Changing a minibinder against ribosomal protein bS6

The target is small ribosomal subunit protein bS6 from unclassified Nitrospirota.

Target sequence: MPQLYESLFILRPSLADEDIPKMLDKVKATVERAGGTVEHLSNWGKRKLAYEIKQEKKGIYVQLNYRGNGAVVAELERLFRLDDAALKYLTVKVEDNKLPPAATEHAKEPEHGGVQ

Starting binder sequence: GKIFQLPLNDNYAAVIKYDDKKKYLRLYIFNKDDDSEVSAYNFYLPNGLKSASFDKKTRILTFTDKKGKEYTFKVELDDDQ

This is the structural model for those sequences.
Amino acid sequence: MPQLYESLFILRPSLADEDIPKMLDKVKATVERAGGTVEHLSNWGKRKLAYEIKQEKKGIYVQLNYRGNGAVVAELERLFRLDDAALKYLTVKVEDNKLPPAATEHAKEPEHGGVQ
Amino acid sequence: GKIFQLPLNDNYAAVIKYDDKKKYLRLYIFNKDDDSEVSAYNFYLPNGLKSASFDKKTRILTFTDKKGKEYTFKVELDDDQ
């Protein structure tokens, strides 16, 4: 199977409602034209950002899952770099593995006992 | 589901995403100024995600589930040595 990728991208909050689906279609088309396959797209909606990005305090978070190779990723990230509507983008390889070794649980650690 | 950012330091931030159907938390750690520097981690949280916080001194990220159980993750940042 081709490598599964996940891209998370953040769009300007000022995008008109009509322009959001156009941008999402452009993103999907870019993946397909580069030889990849879109598996899933989720619009998480407008969210507050932890820091300002290009003077915006909010952004529209979109998740895209797709299969392909590094060339597909490169074309998609080129789209995000050139389109002013994209504030930020992140792409990672997705593994079908279980979670990494667990974070250490802090709760209920007993205090060290006294010595006799 | 939930999705939100957490500041980590001057150079790095996190995005935390929780999928209610798969019950997985995805943690993205990324460089604010370098779009190509990103790491991702997955955690299984069967009881949902209530909140997350980051301690800048210890670099420990804490996820709290909806039953109040806390999970910790030591963040490794390659920003200053």

The structures and binding effects described here, however plausible, are computed predictions and not measurements.

Mutant 1. Problem: In the starting binder, Y28 on strand 3 hydrogen-bonds to target E6 and lies against L8, L90 and V92, while binder Y44 on strand 4 meets target L99. Would Y28H with Y44E hurt binding? Solution: Yes, it's predicted to hurt. The mutant cannot be placed reliably on the target. Lost aromatic packing at either position may be responsible, and the starting design remains the running best.

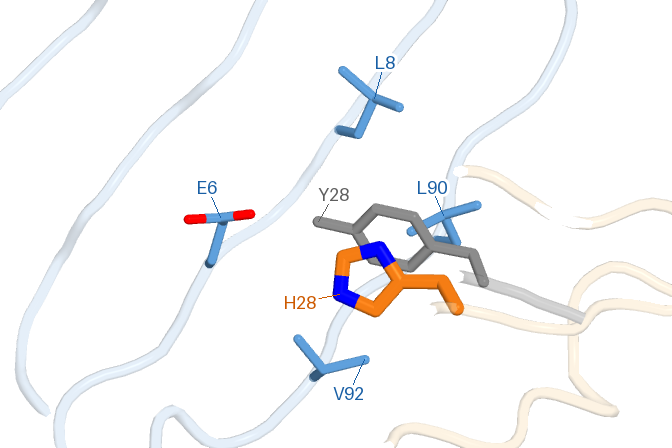
Y28H, with the old side chain gray, the new one orange, and target E6, L8, L90 and V92 blue. Throughout, dashed lines are the polar contacts of just the one model drawn; some don't hold up in repeat predictions, and the text doesn't count them.

Mutant 2. Problem: Binder V15 on strand 2 rests on target L8 and Y61, and binder F43 on strand 4 grazes target P100 and A103. Is V15S with F43Y expected to enhance or reduce affinity? Solution: It is expected to reduce it. No dependable binding arrangement emerges. Serine may be too small and polar for that hydrophobic patch, though F43Y could contribute.

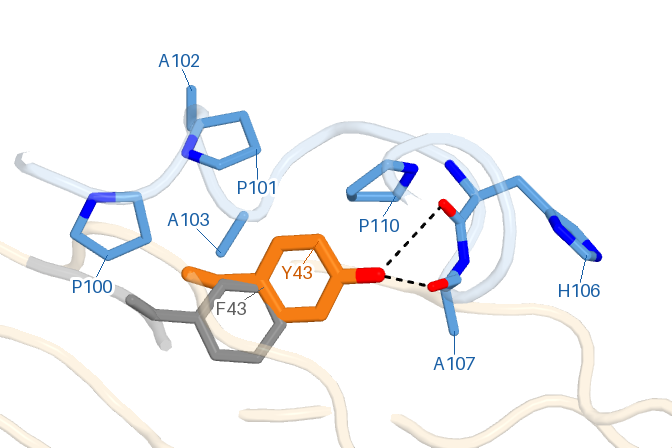
F43Y, shown with target residues including P100 to A103.

Mutant 3. Problem: Does Y28E alone, replacing the binder tyrosine that spans target E6, L8, L90 and V92, improve complementarity? Solution: No, predicted binding worsens. The binder's placement becomes uncertain. The large ring probably matters for covering the hydrophobic residues, and glutamate may also repel target E6.

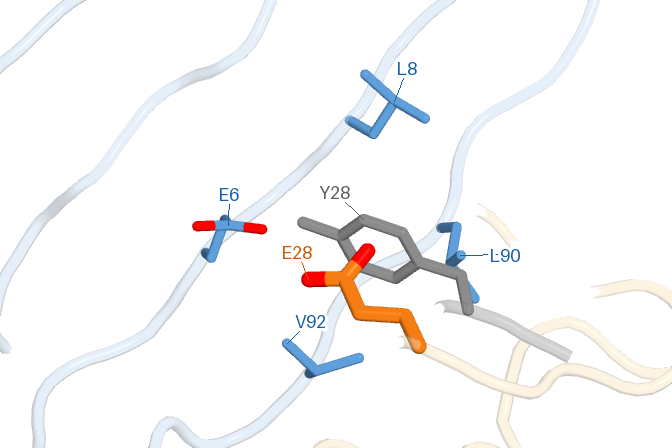
Y28E beside target E6, L8, L90 and V92.

Mutant 4. Problem: Binder P7 on strand 1 only brushes target A50, and binder Y44 leans on target L99. After P7V and Y44L, how well does this binder bind? Solution: Probably better than before, so this becomes the running best. V7 sits against target A50 and Y51, L44 lightly meets target P101, and binder Q5 gains packing with target Y61. Valine may suit the strand better than proline, but neither change is tested alone.

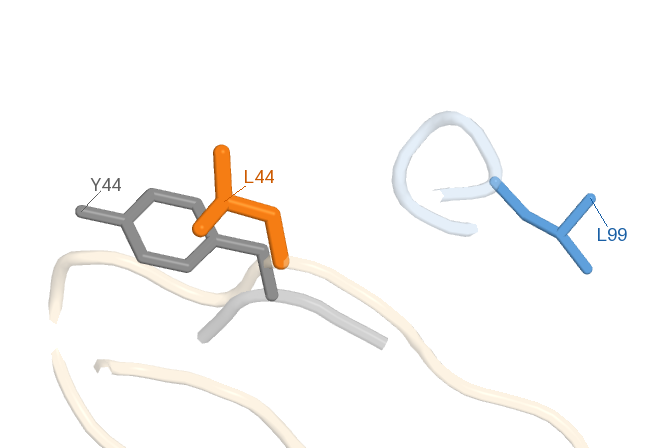
Y44L near target L99.

Mutant 5. Problem: Binder F30 on strand 3 lies against target K88 and L90. The binder's loop residue D35 forms a salt bridge with target K88, and both touches and hydrogen-bonds to Y89. Does F30L with D35P help or harm binding? Solution: It is predicted to harm it greatly. No trustworthy complex results. Proline cannot keep the salt bridge and may distort the loop, while leucine may cover less surface than the ring.

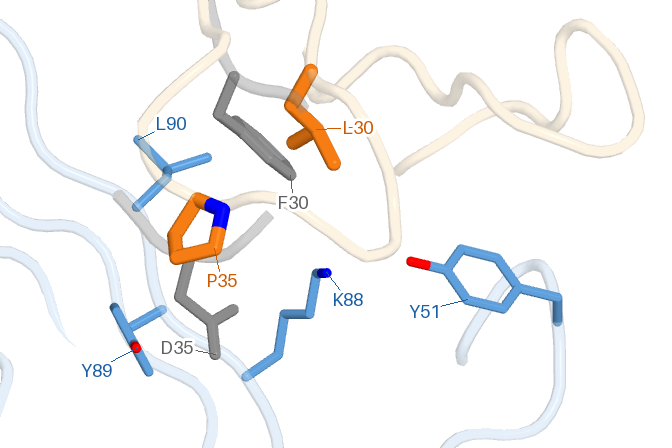
D35P and F30L with target Y51, K88, Y89 and L90.

Mutant 6. Problem: Binder K17 on strand 2 pairs its charge with target E6, hydrogen-bonds to Q63, and lies along W44 and Q63. Would K17A hurt how the binder sticks? Solution: No, likely no real effect, and the change is not kept. A17 still meets target W44. Binder Y28 gains a hydrogen bond to target Q63, and binder Q5 trades a bond to the target K48 backbone for contact with Y51. These gains may offset the losses.

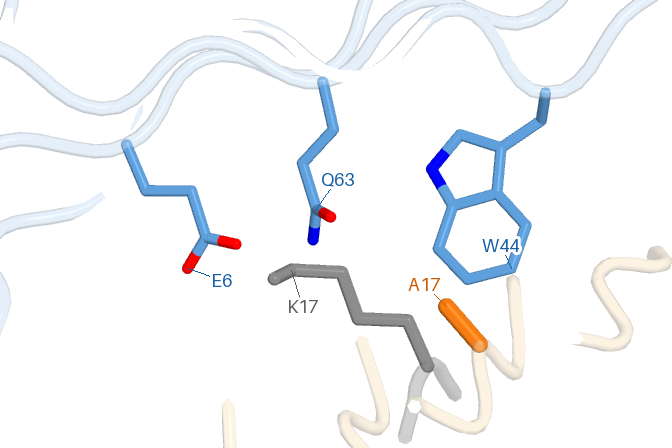
K17A facing target E6, W44 and Q63.

Mutant 7. Problem: The binder's loop residue K32 leans on target Y51 and hydrogen-bonds through its backbone to target K88. Should K32Y enhance or reduce affinity? Solution: It is expected to reduce it. Y32 keeps both contacts, but binder V7 loses target Y51, even as binder T72 gains a backbone bond with target T104. The new ring may disturb packing around Y51.

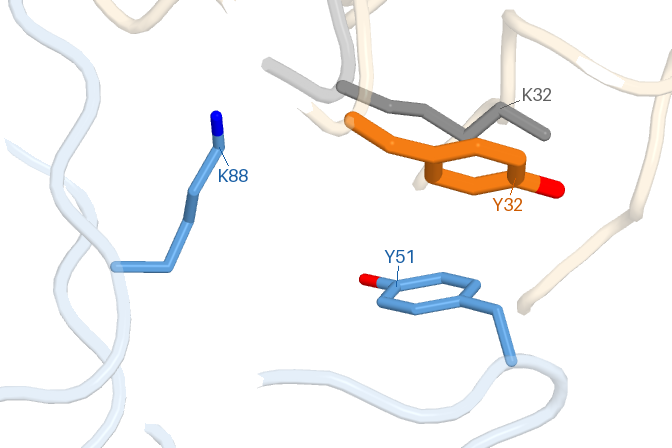
K32Y next to target Y51 and K88.

Mutant 8. Problem: On binder strand 4, V38 sits against target L90 and V92, while binder N42 has no lasting contact. Does V38I with N42M improve the fit? Solution: No, predicted binding worsens sharply. I38 keeps the same partners and M42 reaches target P100, so the contacts do not explain the loss. One possibility is that isoleucine is too bulky here.

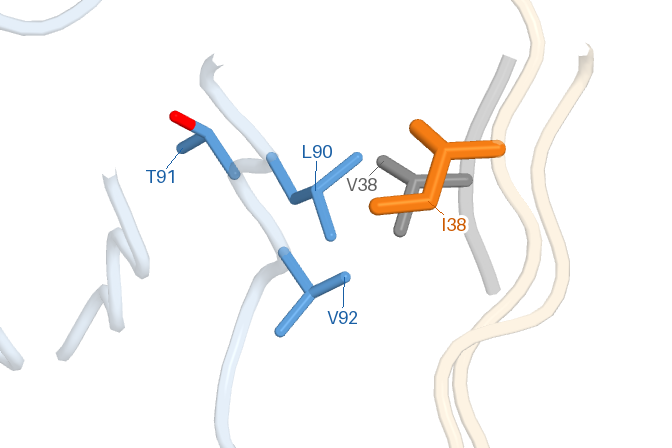
V38I with target L90, T91 and V92.

Mutant 9. Problem: Binder Q5 on strand 1 hydrogen-bonds to the target backbone at K48 and A50, and to target Y61, which it also rests against. Binder N42 still lacks a steady partner. After Q5M and N42T, how well does the binder bind? Solution: Far better, by prediction, and both changes enter the running best. M5 nestles against target A50 and Y51, and T42 meets target P100. Nonpolar packing may outweigh the lost hydrogen bonds, and threonine favors strands, but the credit cannot be divided.

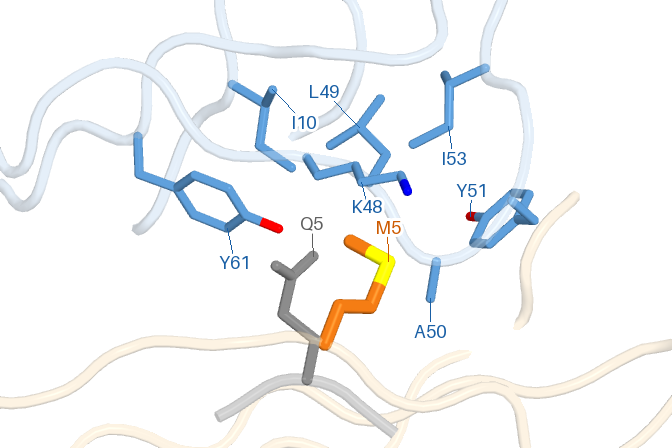
Q5M among target residues including K48, A50, Y51 and Y61.

Mutant 10. Problem: The binder's loop residue K21 makes no persistent contact, and binder F43 now rests on target A103. Does K21D with F43G help or harm? Solution: Neither, really, in the prediction, so the running best stands. D21 finds no steady partner and G43 skims target L99. The binder shifts, its Y24 leaving target P100 and its Y71 leaving target T104, which suggests that these contacts with the target's tail contribute little.

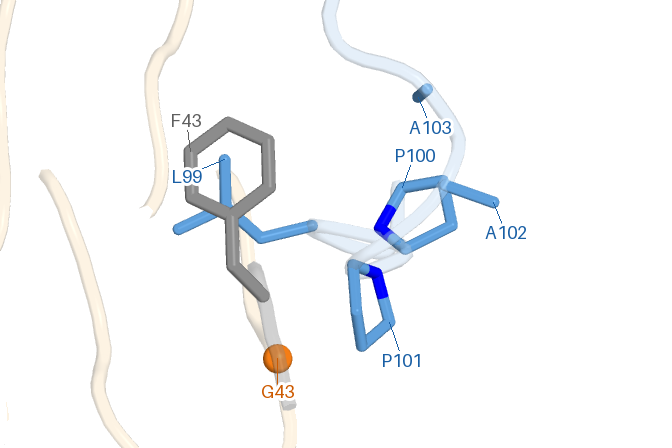
F43G alongside target L99 to A103.

Mutant 11. Problem: Binder V15 covers target L8 and Y61, and binder L44 now makes backbone hydrogen bonds with target P101 and A103. Would V15R with L44A hurt binding? Solution: Yes, it's predicted to hurt badly. The mutant has no reliable docked position. Long, charged arginine probably fits poorly in valine's hydrophobic site, although L44A may share the blame.

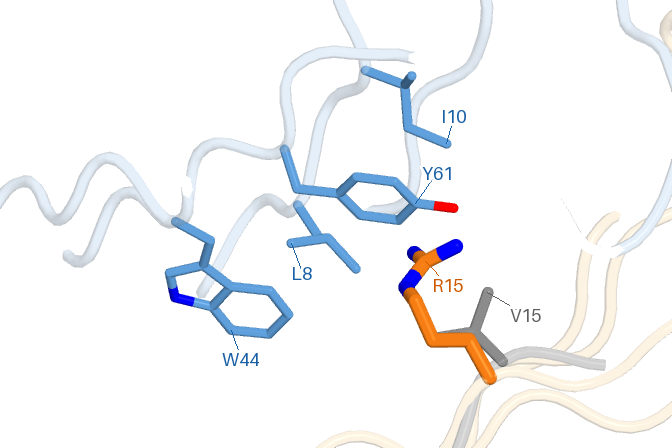
V15R with target L8, I10, W44 and Y61.

Mutant 12. Problem: Binder D35 holds its salt bridge to target K88 and its hydrogen bond to Y89. Is D35I expected to enhance or reduce affinity? Solution: It is expected to reduce it. I35 touches target Y89 but makes neither polar bond. Binder F30 also loses target Y51, and binder N31 loses its backbone bond to target K88, so the aspartate appears to anchor the loop.

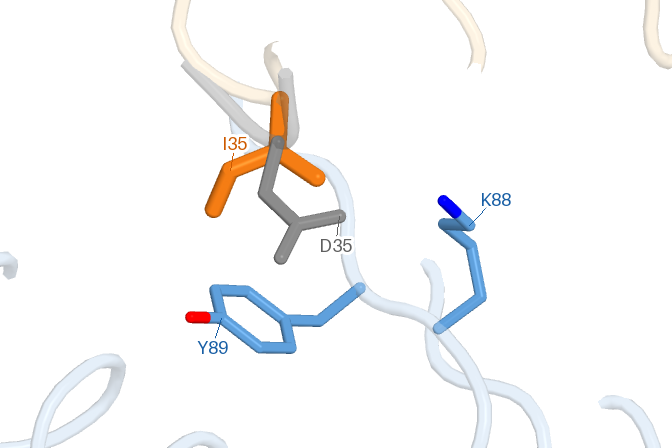
D35I beside target K88 and Y89.

Mutant 13. Problem: Binder K17 engages target E6, W44 and Q63, and binder D35 engages target K88 and Y89. Does K17M with D35G improve complementarity? Solution: No, modelled binding worsens. M17 lies against target W44 and Q63, G35 only skims target K88 to L90, and binder Y24 loses target P100. Both salt bridges vanish, and mutants 6 and 12 suggest that D35 is the costlier loss.

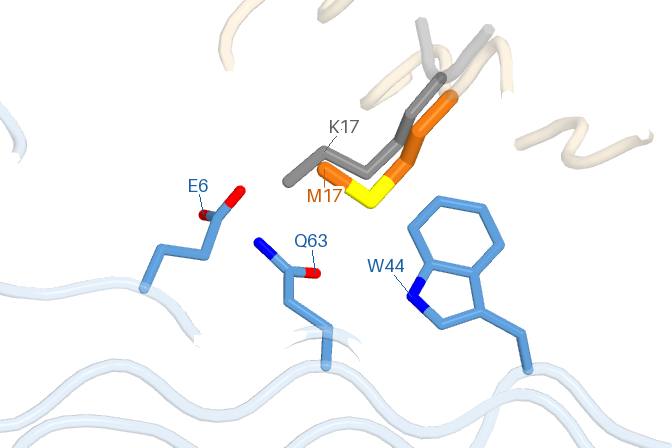
K17M facing target E6, W44 and Q63.

Mutant 14. Problem: In the running best, which now carries M5 and T42, K17 still bonds to target E6 and Q63 and touches W44. After K17A here, how well does the binder bind? Solution: Probably better than before, and the change is kept. A17 retains target W44, binder Y28 again bonds to target Q63, and binder M5 gains target Y61. That methionine contact, unavailable in mutant 6, may explain why the same change fares differently.

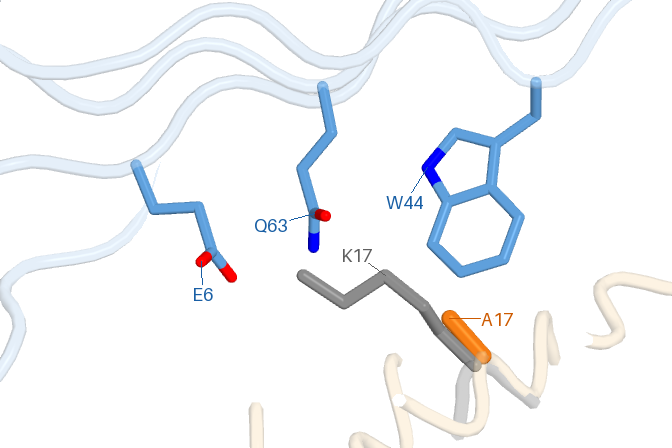
K17A with target E6, W44 and Q63.

Mutant 15. Problem: Binder V15 meets target L8 and Y61, while binder Y28 bonds to target E6 and Q63 and covers L8 and L90. Does V15G with Y28Q help or harm? Solution: It is predicted to harm binding severely. No convincing placement remains. Together the changes probably strip the hydrophobic cover from target L8.

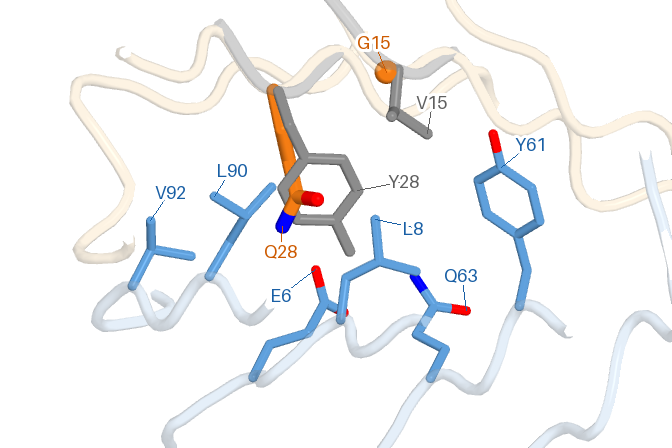
Y28Q and V15G laid onto the earlier design's pose, with target E6, L8, Y61, Q63, L90 and V92.

Mutant 16. Problem: Binder M5 touches target A50, Y51 and Y61, and binder V38 touches target L90 and V92. Would M5E with V38G hurt binding? Solution: Yes, it's predicted to hurt a great deal. E5 keeps target A50 and Y61, but G38 hardly reaches its partners. Binder V7 loses target Y51, and binder D35 loses its hydrogen bond to target Y89. Reduced hydrophobic packing at both sites is a likely cause.

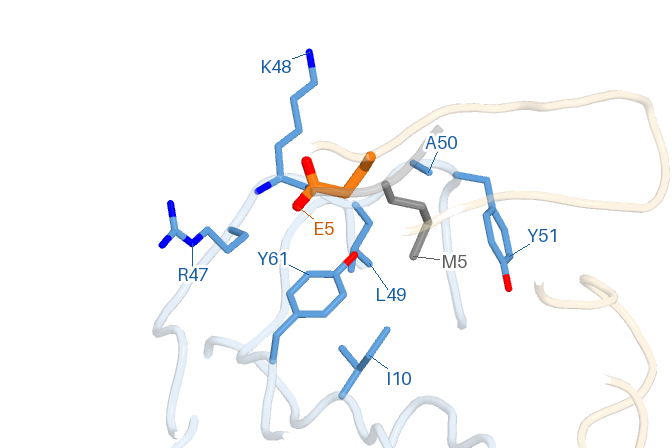
M5E among target residues including A50, Y51 and Y61.

Mutant 17. Problem: Binder K32 contacts target Y51 and K88, and binder A40 on strand 4 abuts target V92. Should K32L with A40G enhance or reduce affinity? Solution: It is expected to reduce it strongly. L32 keeps both contacts, while G40 scarcely meets V92. Binder Y28 picks up target V92, but binder A13 loses target Y51. Glycine may loosen the strand, and losing lysine's charge could also matter.

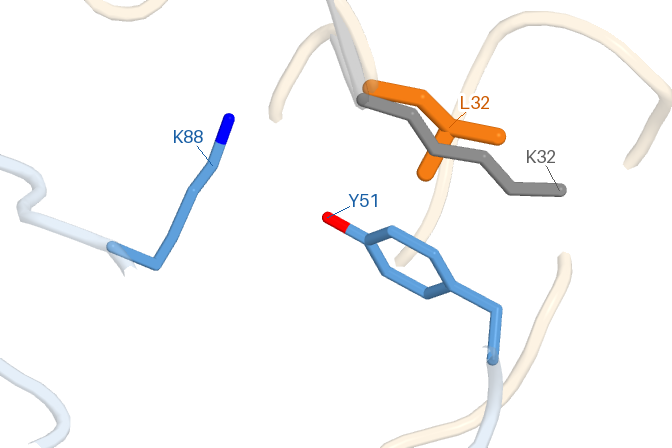
K32L next to target Y51 and K88.

Mutant 18. Problem: Binder K32 sits by target Y51 and K88, and binder V38 by target L90 and V92. Does K32W with V38I improve the fit? Solution: No, computed binding is far worse. Both new residues keep those partners and binder Y28 gains target V92, but binder M5 and V15 lose target Y61, and binder A13 loses target Y51. Extra bulk may pry neighboring contacts apart.

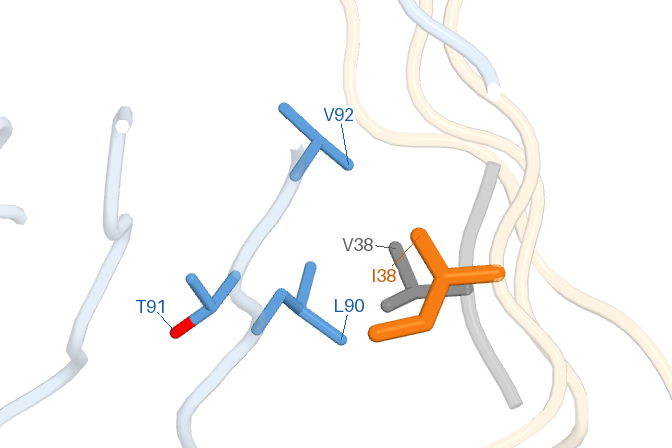
V38I beside target L90, T91 and V92.

The best design overall is mutant 14, which carries Q5M, P7V, K17A, N42T and Y44L. It is predicted to bind far better than the start, with a confidently modelled interface.

Final binder sequence: GKIFMLVLNDNYAAVIAYDDKKKYLRLYIFNKDDDSEVSAYTFLLPNGLKSASFDKKTRILTFTDKKGKEYTFKVELDDDQ

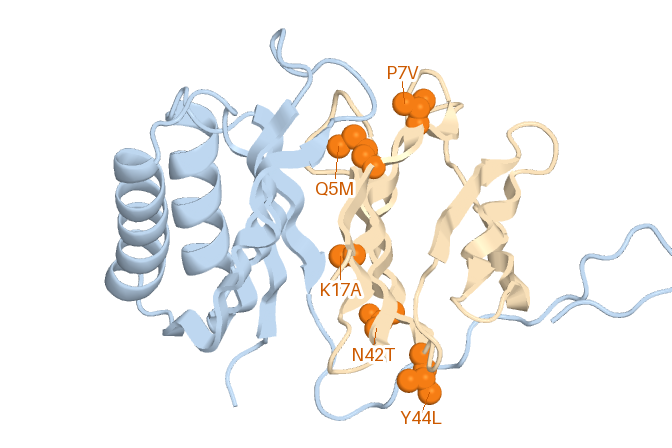
The final complex, with the target pale blue, the binder pale orange, and side chains that differ from the start as orange spheres.

The predictions favor a binder whose strands lay hydrophobic side chains across the target. Binder M5 and V7 cover target A50 and Y51, binder V15 covers target L8 and Y61, and binder F30, V38 and A40 cover the patch around target L90 and V92. Single changes most directly support tyrosine at binder position 28, which combines packing with hydrogen bonds to target E6 and Q63, and aspartate at 35, which holds target K88 and Y89.

Binder position 17 does as well or better with alanine than with a salt-bridging lysine, whereas 32 fares best as lysine. Near the target's tail, binder T42 and L44 accompany predicted gains, and F43 seems dispensable.

The predictions argue against replacing binder Y28 or D35, or putting an aromatic ring at 32. On the weaker evidence of paired changes, they also disfavor polar or charged residues at 15, glutamate at 5, isoleucine at 38, and glycine at 15, 38 or 40.